# Reading a nanobody interface on a DUF1311 domain-containing protein

The target is a DUF1311 domain-containing protein from Pseudoduganella; residues are numbered sequentially along each chain.

Target sequence: MRMNAVSILLCTFHLSGLCSSAHLPRDVSAYVENAEACEHFGGEYDSELPFDQKREIENGIRKYCSAANRQLSMLRKKYRRDPAMLAVINRHANEAVTDYR

Starting nanobody sequence: QVQLQESGGGLVQAGGSLRLSCAASGNNYFIFNMGWYRQAPGKERELVASITRRGSTNYADSVKGRFTISRDNAKNTVYLQMNSLKPEDTAVYYCAAEALDPSVPPSTPSATSNYWGQGTQVTVSS

Predicted structure:
Amino acid sequence: MRMNAVSILLCTFHLSGLCSSAHLPRDVSAYVENAEACEHFGGEYDSELPFDQKREIENGIRKYCSAANRQLSMLRKKYRRDPAMLAVINRHANEAVTDYR
Amino acid sequence: QVQLQESGGGLVQAGGSLRLSCAASGNNYFIFNMGWYRQAPGKERELVASITRRGSTNYADSVKGRFTISRDNAKNTVYLQMNSLKPEDTAVYYCAAEALDPSVPPSTPSATSNYWGQGTQVTVSS
């Protein structure tokens, strides 16, 4: 599939790593998936939910937030001299990921 | 254990303002919701304001328009801005948090509990 001239222009204005992310290394993209799942489960909680749904949310947080937290530490070290990649990594280091210690 | 520490209480004249803060600390906790409750002498503890992780708020009717709850998730801190204070706002104000302790095994009935601070006195004089 070919990008038209308009798509290429928008990409150049956003070269901060926001260009379409088929370019992310596999380790960074795996982290992003876990961080997004962590944020999703962290945001779904409602004290009025049935017990089984609360438990599903708890399990999602344990699984995805813990994984993202571990990956964050490793990726910051690995990519410490790559400012563009660090920007992507840090953009997904939401409070749910960093609060899980 | 999640530990909640309130600050900002005190004595103020009617019509005045106070800002309460509550910082949550502890290891390996995920905080969902935070809020403020109050208890006046001889009365039951009542909800004043609550805020979800996404920022959705709820207020007791008696404080709507006068009190504002806000939250800084990066600091795990909740605030209560109290304006136009009245003598009937006199109470001990308690911070509350609903939080997951992820170290509790999944086989346990629930790893999410409510946690309470020690309380801070707010006294509004006539």

Structures and outcomes alike are computed, not measured: a model predicts each complex, and changes in binding are judged from those predicted interfaces.

## CDR1, CDR2 and the two ends of CDR3

Step 1 makes two replacements in the starting nanobody, F32N/T112I. F32, in CDR1, packs against the target's Y45, I57 and I61. T112, late in CDR3, hydrogen-bonds to the target's E58. Together the replacements put a polar side chain among largely nonpolar neighbours and a nonpolar one beside an acid. The predicted effect is strongly negative, and the starting design remains the best design so far. The model gives no reliable placement for either new side chain. A mismatch of polarity at both positions probably contributes, but the pair cannot be separated here.

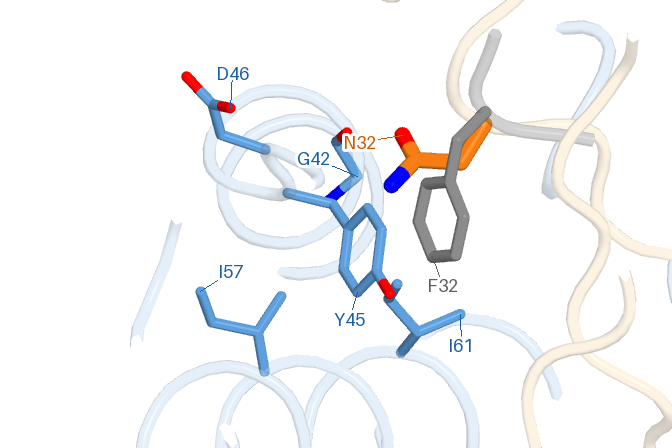
Close-up of F32N, with the old side chain in gray, the new one in orange and the target's G42, Y45, D46, I57 and I61 in blue. In every panel, a dashed line is a polar contact in that particular model; only those that persist from model to model count as bonds in the text.

Step 2 is the single replacement E98D, near the start of CDR3. E98 hydrogen-bonds to the target's Y45 and packs against it. Aspartate keeps the negative charge on a shorter side chain. The predicted effect is negative, and E98 stays. No dependable new contacts can be read from the model. Since the charge is unchanged, the lost length is the likely reason: the acid may no longer reach Y45 as well.

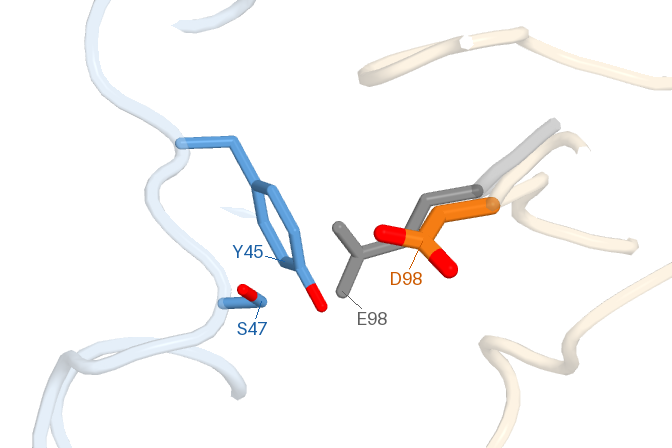
Close-up of E98D, with the target's Y45 and S47 drawn.

Step 3 turns to CDR2 with R53E, which reverses a charge. R53 packs against the target's G42, and the acidic residues E39, E44 and E95 also belong to this binding site. The predicted effect is strongly negative, so arginine is kept. The position of E53 is too uncertain to assign contacts. Repulsion between the new acid and this acidic surface is a plausible cause.

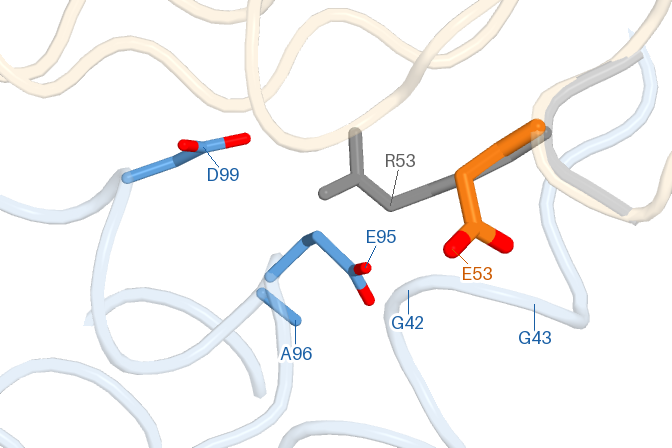
Close-up of R53E, laid onto the earlier design's pose, with the target's G42, G43, E95, A96 and D99 drawn.

## Along the CDR3 loop

Step 4 combines L100I/P105M, both in CDR3. L100 packs against the target's E58 and I61, while P105 only grazes R62. Both new side chains are nonpolar, so the changes are mainly of shape and, at 105, of backbone freedom. The predicted effect is negative, and neither replacement is carried forward. Neither side chain is placed with confidence. The branched isoleucine may fit less well than leucine, but P105M could equally be responsible.

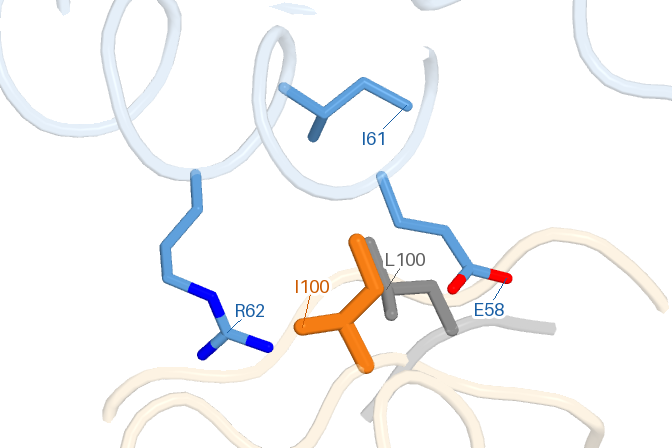
Close-up of L100I, with the target's E58, I61 and R62 drawn.

Step 5 is P106E, further along the same loop. The backbone of P106 hydrogen-bonds to the target's R55, and its side chain packs against R62. Glutamate brings a negative charge close to two arginines. The predicted effect is neutral, and the best design so far still carries proline. E106 keeps both contacts, the backbone hydrogen bond to R55 and the packing on R62. That continuity fits the unchanged outcome; the added charge brings no visible gain.

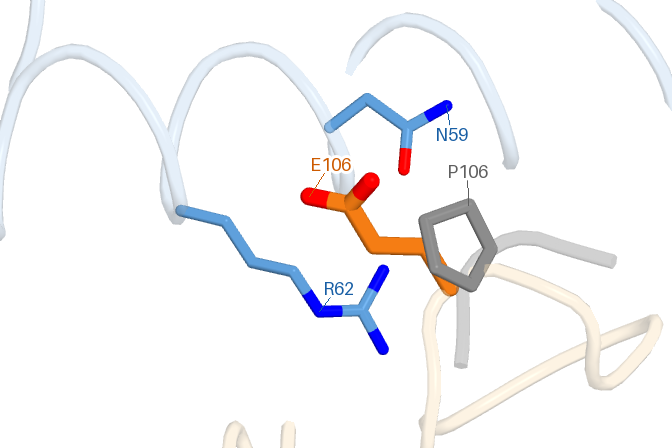
Close-up of P106E, with the target's N59 and R62 drawn.

Step 6 is A111R, near the end of CDR3. The backbone of A111 hydrogen-bonds to the target's E58. Arginine could offer E58 an opposite charge, but it is far larger than alanine. The predicted effect is negative, and alanine remains. The model does not settle where R111 goes. The likely difficulty is size, with the long side chain disturbing a closely approaching stretch of backbone.

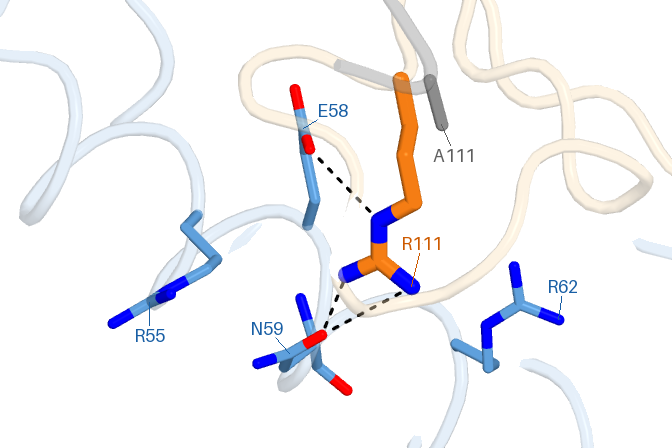
Close-up of A111R, with the target's R55, E58, N59 and R62 drawn.

## The CDR1 and CDR2 edge, with CDR3 alongside

Step 7 pairs G26D/R53N. G26, at the beginning of CDR1, has no steady contact with the target; R53 still packs against G42. One replacement adds a negative charge, and the other removes a positive one. The predicted effect is negative, leaving the best design so far as it was. Contacts for D26 and N53 cannot be assigned confidently. Both changes make the binder less positive near an acidic part of the target, which may explain the result without showing which matters more.

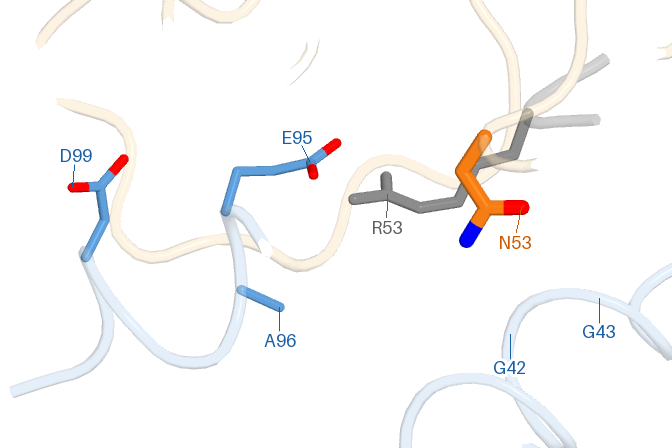
Close-up of R53N, with the target's G42, G43, E95, A96 and D99 drawn.

Step 8 joins F30E/T112Y. F30, in CDR1, packs against the target's G42, I61, C65 and A96, and T112 hydrogen-bonds to E58. Glutamate replaces an aromatic ring in a mostly nonpolar setting, while tyrosine adds bulk beside E58. The predicted effect is strongly negative, and both original residues are retained. The new side chains have no trustworthy pose. Burying a charge at position 30 is a probable cost, though T112Y may share the blame.

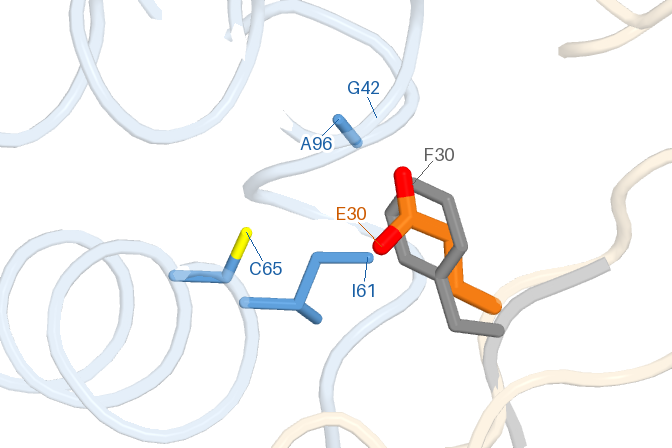
Close-up of F30E, laid onto the earlier design's pose, with the target's G42, I61, C65 and A96 drawn.

Step 9 tests F32N again, now with A111G. F32 packs against Y45, I57 and I61 of the target, and the backbone of A111 hydrogen-bonds to E58. Glycine retains a backbone but makes it more flexible. The predicted effect is strongly negative; neither replacement is adopted. Again, the modelled interface is too uncertain to supply new contacts. Loss of the nonpolar ring at 32 is a reasonable suspect, but the separate influence of A111G remains unknown.

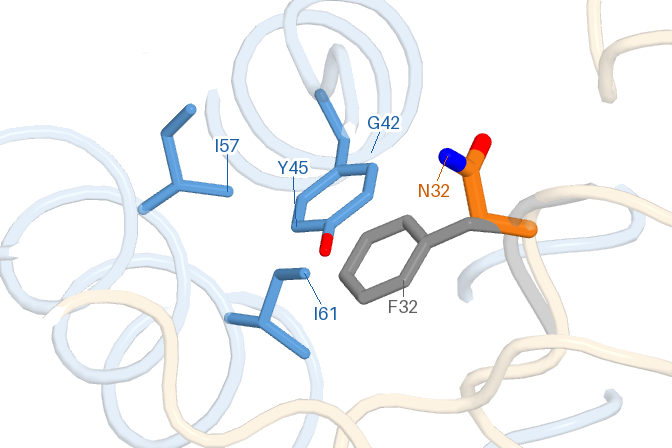
Close-up of F32N, laid onto the earlier design's pose, with the target's G42, Y45, I57 and I61 drawn.

Step 10 makes Y29F/T108L. Y29, in CDR1, makes only slight contact with the target's D99, and T108, in CDR3, is similarly marginal at R55. Each replacement removes a hydroxyl group. The predicted effect is strongly negative, and Y29 and T108 stay in place. No confident contacts emerge for the new residues. The slight original contacts do not account for so large a change.

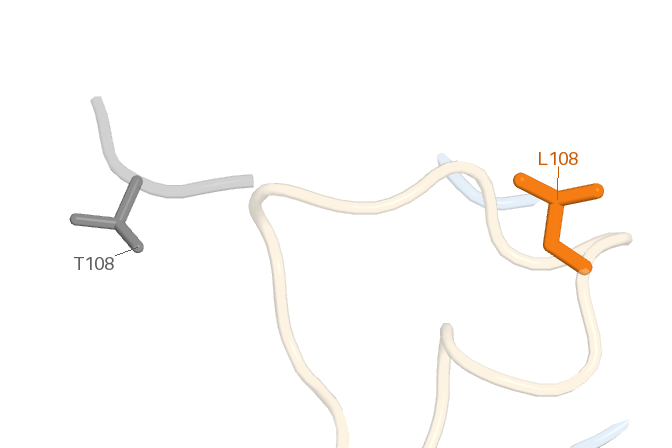
Close-up of T108L, laid onto the earlier design's pose, with no target residue near enough to be drawn.

## CDR3 across R62 and E58

Step 11 is P102L, in the first half of CDR3. The backbone of P102 hydrogen-bonds to the target's R62, and its side chain packs against Y100. Leucine is also nonpolar, but larger and without proline's ring constraint. The predicted effect is positive, and P102L enters the best design so far. L102 keeps the packing on Y100 but gives up the hydrogen bond to R62, which the backbone of neighbouring D101 now makes instead. A larger nonpolar side chain, with the link to R62 preserved nearby, may suit this spot.

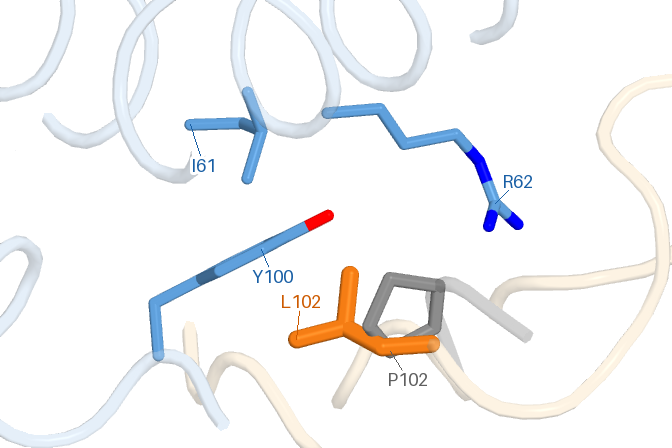
Close-up of P102L, with the target's I61, R62 and Y100 drawn.

Step 12, built on that design, combines Y29F/T108D. Neither Y29 nor T108 now has a steady contact with the target. Phenylalanine again removes a hydroxyl group, while aspartate introduces a negative charge in CDR3. The predicted effect is strongly negative, and the pair is set aside. The new side chains cannot be placed reliably. Nothing in the contacts explains the result.

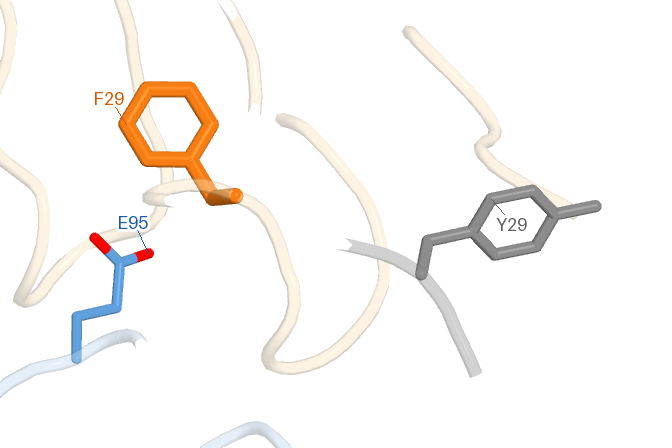
Close-up of Y29F, laid onto the earlier design's pose, with the target's E95 drawn.

Step 13 is T112K alone. In the best design so far, T112 packs against the target's Y45 and hydrogen-bonds to E58. Lysine carries a charge opposite to that of E58, but on a much longer side chain. The predicted effect is strongly negative, and threonine is kept. K112 has no dependable pose. Its size is the likelier problem, outweighing any benefit from the opposite charge.

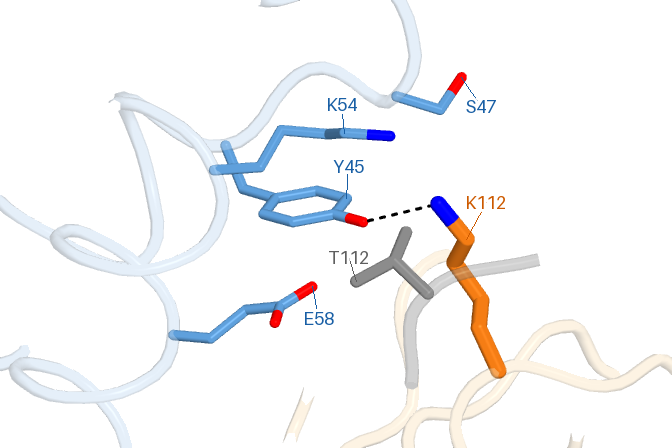
Close-up of T112K, with the target's Y45, S47, K54 and E58 drawn.

## CDR1, CDR2 and the middle of CDR3

Step 14 combines F32M/S107Y. F32 packs against the target's Y45, I57 and I61; S107, in CDR3, just brushes R55. Methionine remains nonpolar but lacks an aromatic ring, and tyrosine is much larger than serine. The predicted effect is strongly negative, so the best design so far does not change. M32 retains only the contact with Y45, and Y107 finds no steady partner. Elsewhere, L100 gains packing on R62 while R53 loses G42. The reduced contact at position 32 probably matters, although S107Y is not excluded as a cause.

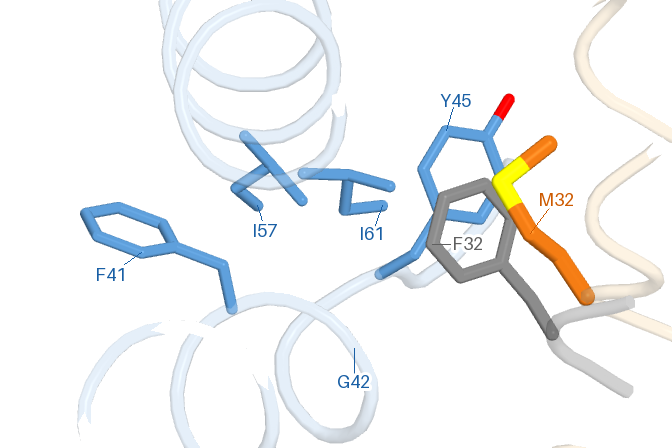
Close-up of F32M, with the target's F41, G42, Y45, I57 and I61 drawn.

Step 15 joins L100V/S107K in CDR3. L100 packs against the target's E58 and I61, and S107 touches R55 only lightly. Valine is a smaller nonpolar residue, while lysine brings length and a positive charge. The predicted effect is positive, and both replacements join P102L in the best design so far. V100 keeps E58 but not I61, and K107 makes only marginal contact with F51 and R55.

Changes also appear elsewhere in the binder. N27 packs against R101, while N28 gains a backbone-to-backbone hydrogen bond with D99 and a side-chain hydrogen bond to the backbone of R101. R53 loses its packing on G42, and N73 loses its packing on E95. The contacts at the two replaced positions do not explain the improvement, nor do they divide it between them.

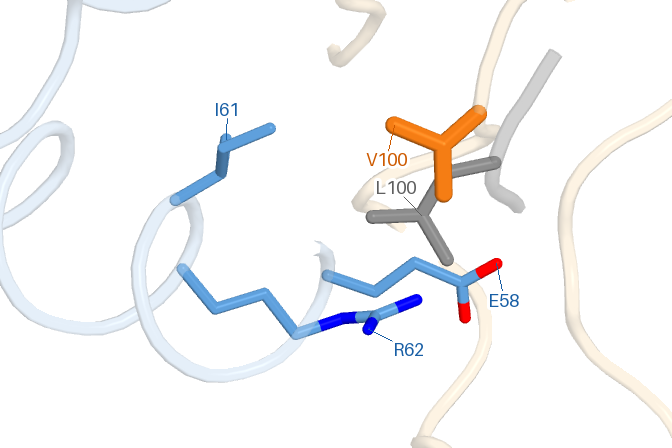
Close-up of L100V, with the target's E58, I61 and R62 drawn.

Step 16 makes G26N/R53Y in this updated design. G26 lies at the margin of contact with the target's D99. R53 now packs against E39 and forms salt bridges with E39 and E95. Tyrosine can pack, but it does not carry arginine's positive charge. The predicted effect is strongly negative, and neither replacement is kept. No reliable contacts can be assigned to N26 or Y53. Losing the salt bridges is the plainest likely cause, with some uncertainty left by G26N.

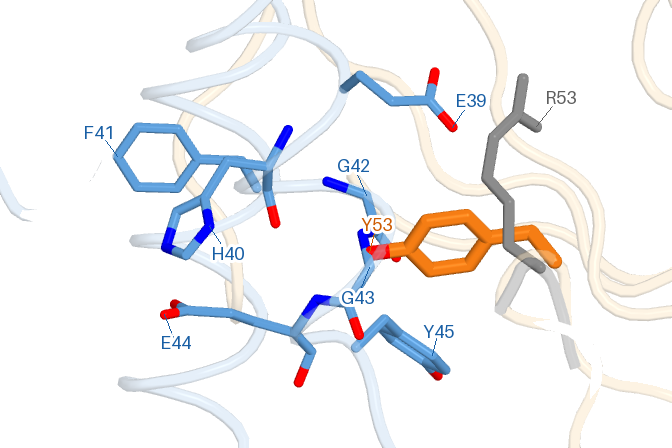
Close-up of R53Y, laid onto the earlier design's pose, with the target's E39, H40, F41, G42, G43, E44 and Y45 drawn.

Step 17 is F32W on its own, exchanging one aromatic side chain for a larger one. F32 now packs against the target's G42, Y45, I57 and I61. The predicted effect is strongly negative, and phenylalanine remains. W32 still packs against all four residues, but contacts around it disappear: Y29 loses E95, the backbone of I31 loses its hydrogen bond to E95, and R53 loses its packing on E39. The extra bulk may displace these neighbours.

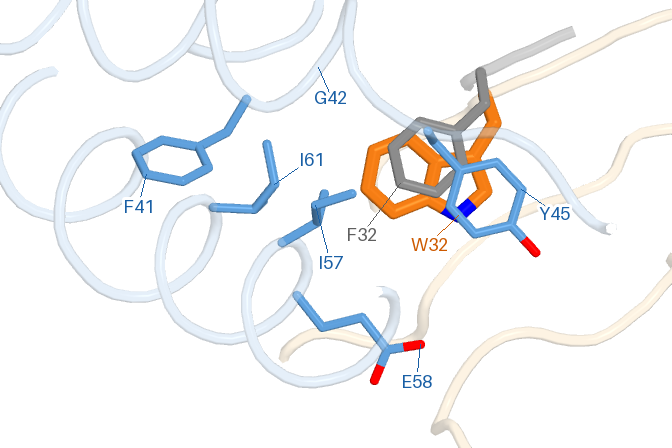
Close-up of F32W, with the target's F41, G42, Y45, I57, E58 and I61 drawn.

The best design overall is therefore the one reached at step 15, carrying L100V/P102L/S107K. Relative to the start, its predicted effect is strongly positive.

Final nanobody sequence: QVQLQESGGGLVQAGGSLRLSCAASGNNYFIFNMGWYRQAPGKERELVASITRRGSTNYADSVKGRFTISRDNAKNTVYLQMNSLKPEDTAVYYCAAEAVDLSVPPKTPSATSNYWGQGTQVTVSS

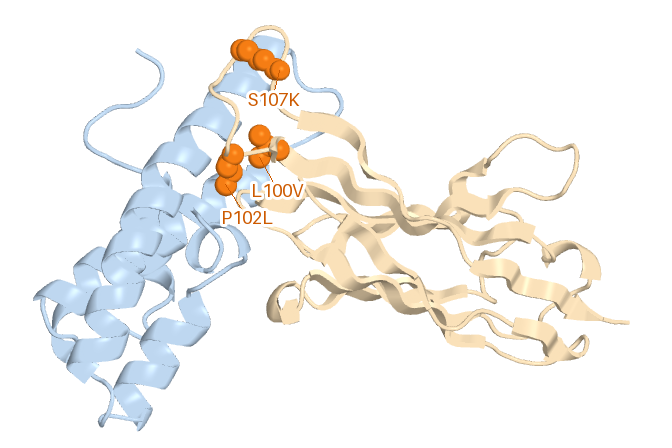
The whole final complex, with the target in pale blue, the binder in pale orange and the side chains that differ from the start as orange spheres.

## What this target wants from a binder

The predictions favor a nonpolar, aromatic CDR1 against the target's G42, Y45, I57 and I61. Phenylalanine at 32 is the best choice tried: tryptophan alone is strongly unfavorable, and asparagine and methionine also fare badly, though only in combinations. F30 packs nearby on G42, I61 and A96; a charge there looks risky, but F30E was tried only alongside T112Y.

At position 53, the predictions favor a positive side chain facing the target's E39 and E95. Glutamate alone is strongly unfavorable. Asparagine and tyrosine, neither positively charged, also do poorly, but each came with a change at G26.

In CDR3, glutamate at 98 suits Y45 better than the shorter aspartate. Near E58, the predictions favor a small residue at 111 and threonine at 112. Arginine at 111 and lysine at 112 are unfavorable on their own, so opposite charge alone is a poor guide here. Leucine at 102 is favored over proline, while position 106 tolerates glutamate without a predicted gain.

Other lessons remain tentative. Valine at 100 and lysine at 107 are favorable together, with their individual shares unknown. Both pairs containing Y29F are strongly unfavorable, yet each also changes T108, so keeping both original residues is the cautious choice. Overall, the predictions favor preserving the aromatic contacts, the positive charge at 53 and the close CDR3 approach to E58 and R62, while avoiding added bulk where the fit is already tight.